# Mutating a minibinder against an AMP-dependent synthetase/ligase domain-containing protein

The target was an AMP-dependent synthetase/ligase domain-containing protein, possibly just one domain of it.

Target sequence: MAALGSAATQGRLHRGDVYMPITPMFHVHAWGLPYVATLLGIKQVYPGRYLPANLLALIAREKVTFSHCVPTILHMLLEHPAAADTDLAHWKVIIGGAALPRALAQRALARGIDISMPRP

Starting binder: GIPIPEDLVERTGPYQFRITMPALEALLDKNGILPVDIDPDASLAAKRRAARILMQVVPAVEEHNRREEAAEAQ

Predicted starting complex, target first:
């Protein structure tokens, strides 16, 4: 379980990070992310429903620095009007579930998001 | 040491805990948020205990979200 969580984060989740999953919760559980993050001693935010305005507010309020996310939700976040006023430059995102369109990746990078894809 | 809400868990044995769904639902705000703040300097034993509890939290949050989505569809 801990080894799966380490692979799922690509070794990029560290002490001092704040983890908020934006991916189906059964993946988070299967990867052992709550276990790994707790042993690292980091703050975790479990955001219930993935509504774009709420997610943006949480990123700002809770100072979220690391997420797993899916392309559809990332697109909705960046398209939401509140995104213009949200500091996203310290947010590390691993995209899963589907291929990340180049245009979406470029938009994320333009906002300073540290975005990557997991290996198959 | 680790700030997990006391009413979120029910002790079922010396080292066994169960998540109480009514308490979880009461603690999630209207957006379904559960912030968990872990003391990085807590003992390893305390962190392991908290981690075991939180591994039960993830399925409970998923169940809560599923119920919220079903209620909105109706």

All structures and binding effects here were predicted by computation, and none was measured in a laboratory.

## The binder's helix and pairing strand

With V61N, the binder was predicted to hold the target less firmly. Val61, in the binder's helix, had no steady target contact, and the variant could not be placed reliably, so contacts do not explain the loss.

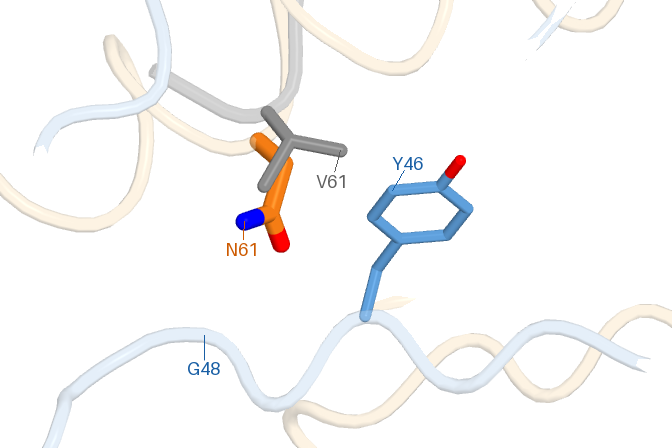
V61N near target Tyr46 and Gly48, with the old side chain gray, the new one orange and target residues blue. In every panel, a dashed line is a polar contact in that particular model; the text counts only contacts that most of the models share.

Under K47Q, the modelled affinity moved downward. The binder's Lys47 had rested against target Leu39, while the glutamine variant had no dependable binding mode. Lysine's long, flexible stem and charged tip may suit this spot.

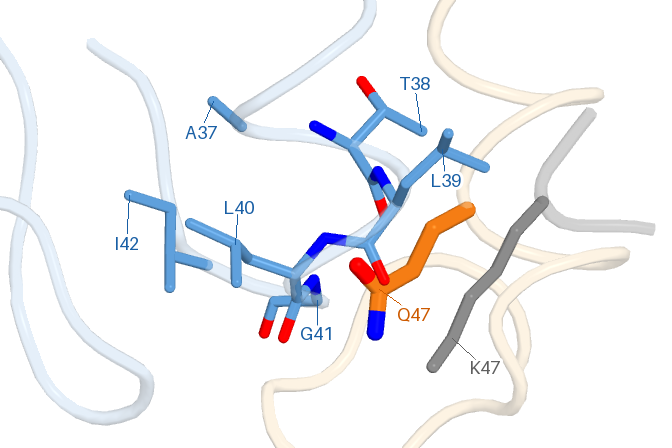
K47Q laid onto the earlier design's pose, near target Thr38, Leu39 and Gly41.

The computed effect of V36E on binding was detrimental. The binder's Val36 had paired its backbone with target Gln44 and packed against Gln44 and Tyr46. No reliable complex emerged with glutamate, plausibly because a charge is costly to bury and valine suits a strand better.

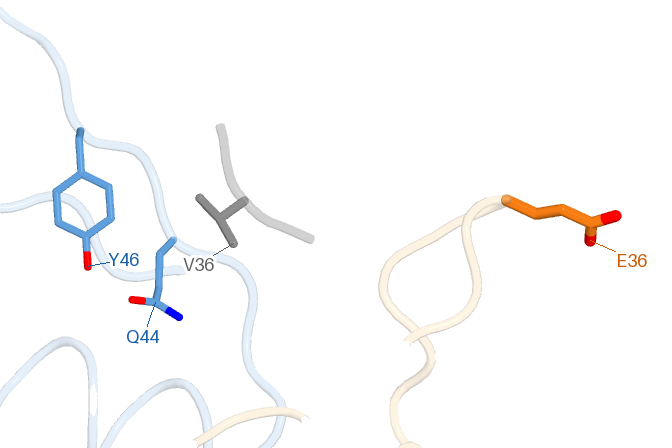
V36E laid onto the earlier design's pose, beside target Gln44 and Tyr46.

With I19V, I33T and P35T introduced, the predicted affinity rose sharply. The binder's Thr33 kept isoleucine's contact with target Leu58, added Pro47 and hydrogen-bonded to the Gly48 backbone. Binder position 35 still only grazed the target, and position 19 had no steady contact. The binder's Asn31 gained a backbone hydrogen bond to target Arg49, while its Asn65 stopped packing against Gly48.

Threonine favors strands and has the backbone NH that proline lacks, which may have improved strand pairing, but no mutation was tested alone. All three were carried forward in the best design so far.

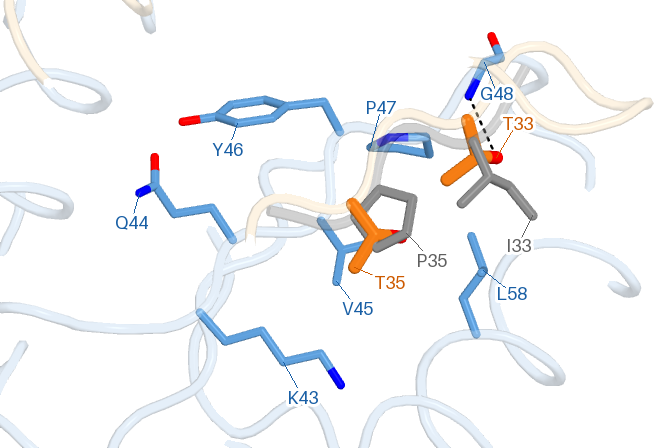
I33T and P35T along target Lys43 to Gly48, with Leu58 nearby.

## The helix face at target Pro34 and Leu39

Predicted affinity following K47Y turned out much lower. Tyrosine kept the contact with target Leu39, added Gly41 and removed a positive charge near Arg15. However, the binder's Asp41 lost its salt bridge to that arginine, so the ring may have disturbed the neighboring loop.

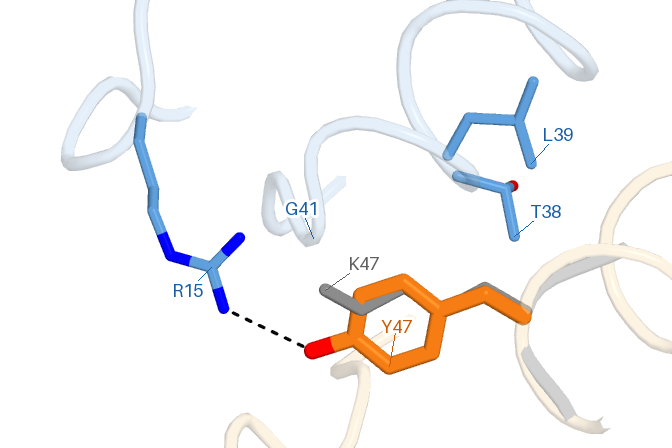
K47Y among target Arg15, Thr38, Leu39 and Gly41.

Swapped into the best design so far, R48Y, L54S and P59S severely impaired modelled binding. The binder's Tyr48 gained packing against target Leu39, but its Ser54 traded leucine's packing on Pro34 for hydrogen bonds to the Pro34 backbone and Thr38. Its Ser59 only brushed target His29, where proline had packed, and its Met55 lost a hydrogen bond to His29. Small polar groups probably replaced the nonpolar contacts poorly.

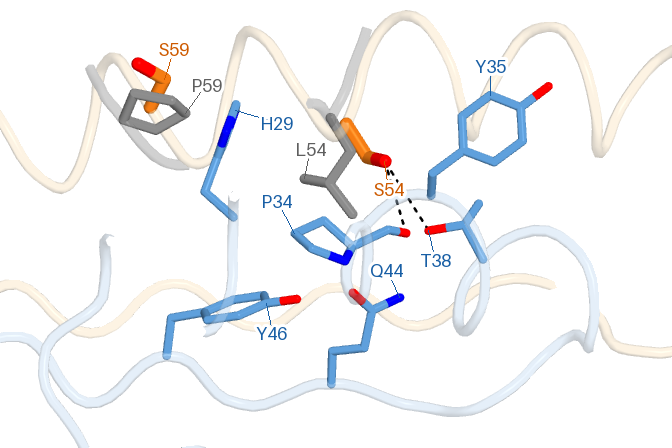
L54S and P59S near target His29, Pro34 and Thr38.

## The strand and its flanking loops

With N31Y, the binder was expected to hold the target far less firmly. Its Asn31 had hydrogen-bonded to the target's Arg49 backbone and to Asn54, whereas tyrosine made no lasting contact. The bond from binder Thr33 to target Gly48 also went. Asparagine readily adopts turn conformations, so the ring may have distorted this loop.

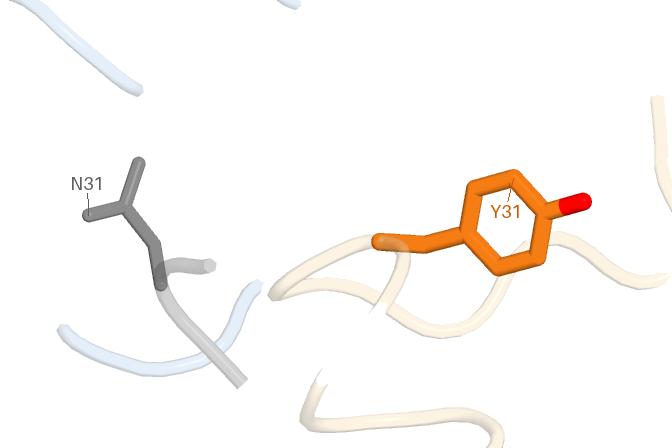
N31Y, with the old binder laid onto the new pose.

Under G32A, D37V and I38V, the computed affinity moved steeply downward. The binder's Gly32 and Asp37 had only skimmed the target, while its Ile38 had packed against target Thr38 and Gly41. The variant had no trustworthy placement. Lost flexibility at position 32 or shorter reach at 38 could have contributed.

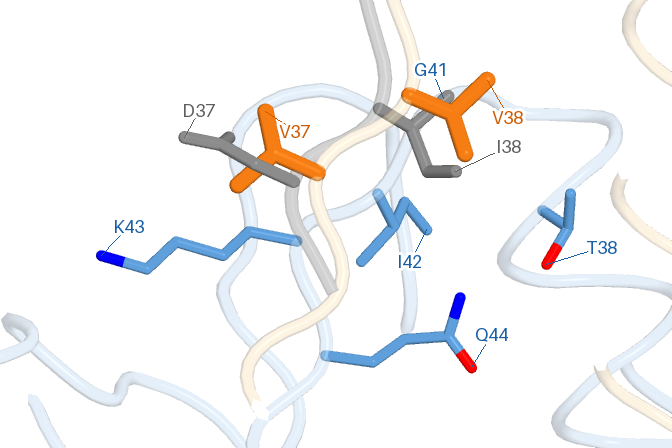
I38V and D37V near target Thr38, Gly41 and Lys43.

The predicted effect of L34Q, K47A and V58T was strongly detrimental. The binder's Leu34 and Val58 had both leaned on target Tyr46, with Val58 also reaching Pro34 and binder Lys47 covering Leu39. The new arrangement was uncertain, but each mutation removed nonpolar surface from a contact, a likely reason for the drop.

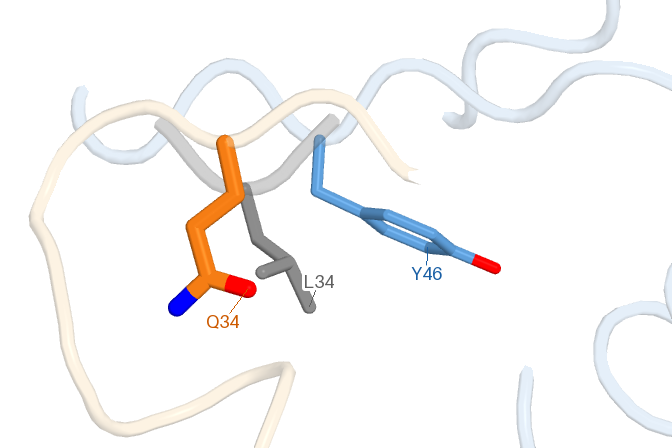
L34Q beside target Tyr46.

With D37E, D41P and E62R introduced, the modelled affinity fell. The binder's Glu37 made closer contact with target Lys43, and its Arg62 lay against Met25 as glutamate had. Proline at binder position 41 could not keep the salt bridge to target Arg15, which is a plausible but unisolated cause.

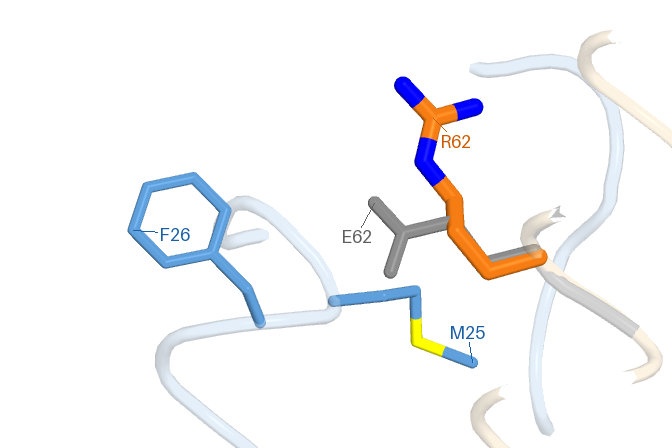
E62R beside target Met25 and Phe26.

## The surface around target Thr38

Predicted affinity following L54I turned out essentially unchanged. Isoleucine kept the contact with target Pro34 and added Thr38, suggesting that a similarly sized aliphatic side chain fitted here. The mutation was not kept.

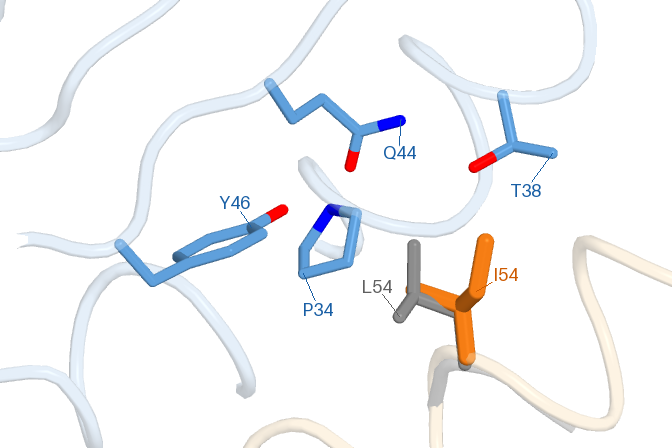
L54I near target Pro34, Thr38, Gln44 and Tyr46.

Swapped into the best design so far, D29E, I38L and P40F impaired computed binding. The binder's Glu29 formed a salt bridge with target Arg61 but sat near the target's negatively charged Glu62. Its Leu38 scarcely reached target Thr38, where isoleucine had packed. Its Phe40 spread over target Arg15, Leu40 and Gly41, while its Asp41 lost the bridge to Arg15. The gains apparently did not cover the losses.

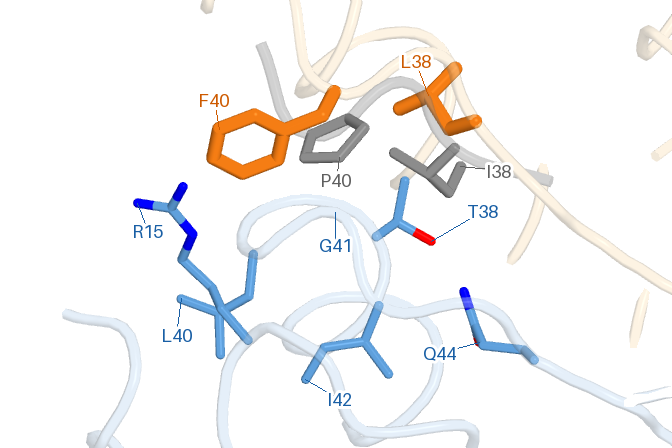
P40F and I38L near target Arg15, Thr38, Leu40 and Gly41.

With N31Y, I38Q and K47N, the binder was predicted to hold the target much less firmly. The replaced residues had contacted target Arg49 and Asn54, Thr38 and Gly41, and Leu39, respectively, and no convincing complex remained. N31Y had already been very damaging alone, so this said little about the other mutations.

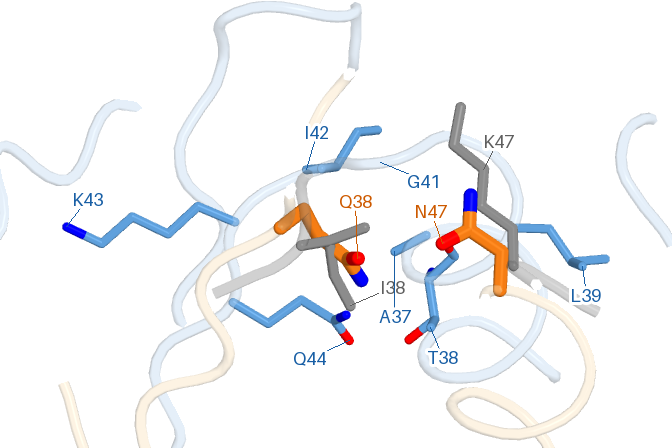
I38Q and K47N near target Thr38, Leu39 and Gly41.

Under I38T, A50Y and L54F, the expected affinity moved downward. Threonine at binder position 38 kept target Gly41 but lost target Thr38, which binder Tyr50 only grazed, as alanine had. The binder's Phe54 extended beyond target Pro34 to Gln44 and Tyr46, while its Leu34 and Val36 stopped packing against Tyr46. The ring may have competed with the binder's own strand for that surface.

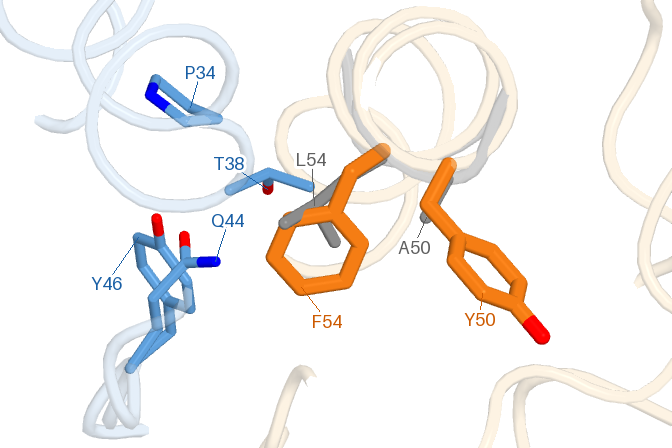
L54F and A50Y near target Pro34, Thr38, Gln44 and Tyr46.

The modelled effect of K47R, M55F and E62R was detrimental. Both binder arginines kept the earlier packing, and Arg47 added a hydrogen bond to the target's Leu39 backbone. The binder's Met55 had touched target Met1, His29, Gly32, Pro34 and Tyr35, but phenylalanine kept only Met1 and His29. A rigid ring probably followed this surface less well than flexible methionine, though M55F was not tested alone.

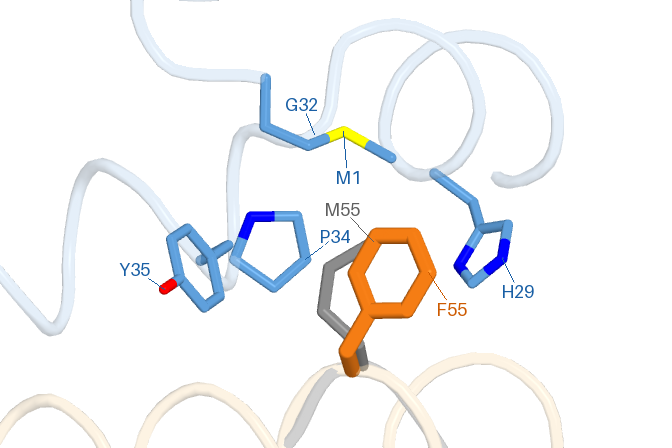
M55F among target Met1, His29, Gly32, Pro34 and Tyr35.

## The scaffold behind the interface

With A23G introduced, the predicted affinity rose. This binder loop position had no steady target contact before or after. Elsewhere, binder Val36, Pro40 and Leu54 gained packing against target Gln44, Arg15 and Thr38, respectively, so glycine may have let the fold settle differently. The binder's Asn31 lost its contacts with target Arg49 and Asn54, suggesting that their loss alone did not explain N31Y. This variant became the best design so far.

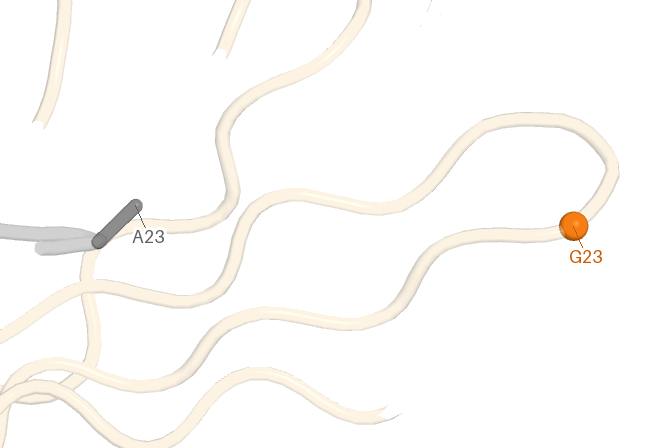
A23G, with the old binder laid onto the new pose.

Computed affinity following T12F turned out about the same. Neither side chain at this binder strand position engaged the target steadily, and the mutation was not kept.

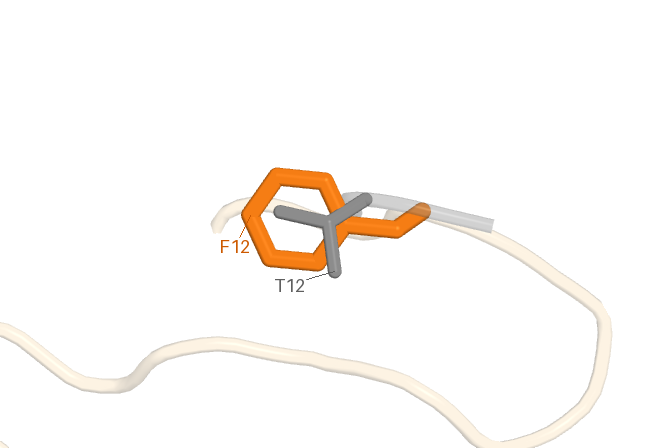
T12F, with no target residue close enough to be drawn.

## What the target wants from a binder

The best design overall carried I19V, A23G, I33T and P35T, and was predicted to bind far better than the start, with a confidently modelled interface.

Final binder: GIPIPEDLVERTGPYQFRVTMPGLEALLDKNGTLTVDIDPDASLAAKRRAARILMQVVPAVEEHNRREEAAEAQ

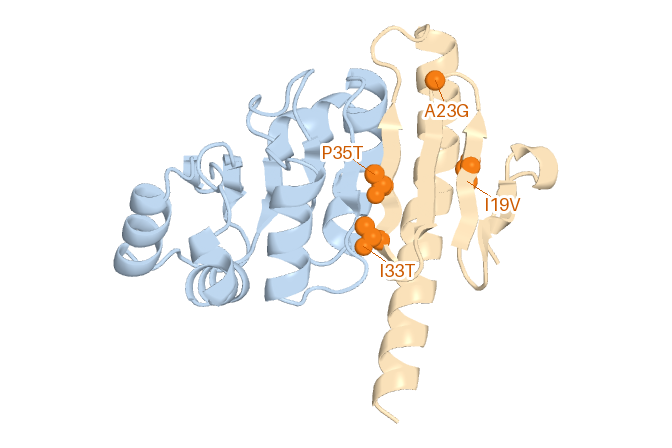
The final complex, with the target pale blue, the binder pale orange and side chains that differ from the start as orange spheres.

The predictions favored a binder strand whose Leu34 and Val36 paired with the backbone of target Tyr46 and Gln44, with Ile38 covering target Thr38 and Gly41. Threonines at binder positions 33 and 35 were favored as part of a set with Val19, as was glycine at 23.

On the binder's helix, they favored Lys47 against target Leu39, leucine or isoleucine at 54 near Pro34 and Thr38, flexible Met55 between His29 and Tyr35, and nonpolar Val58 against Pro34 and Tyr46. Acidic residues completed the modelled interface, with binder Asp41 meeting target Arg15, and binder Glu69 and Glu72, which were never varied, meeting target Arg49.

The predictions argued most directly against glutamate at binder position 36, tyrosine at 31, glutamine or tyrosine at 47, and asparagine at 61. With less certainty, because the mutations came in groups, they disfavored replacing Ile38 or Asp41, making the nonpolar contacts polar, and putting aromatic rings at 54 or 55.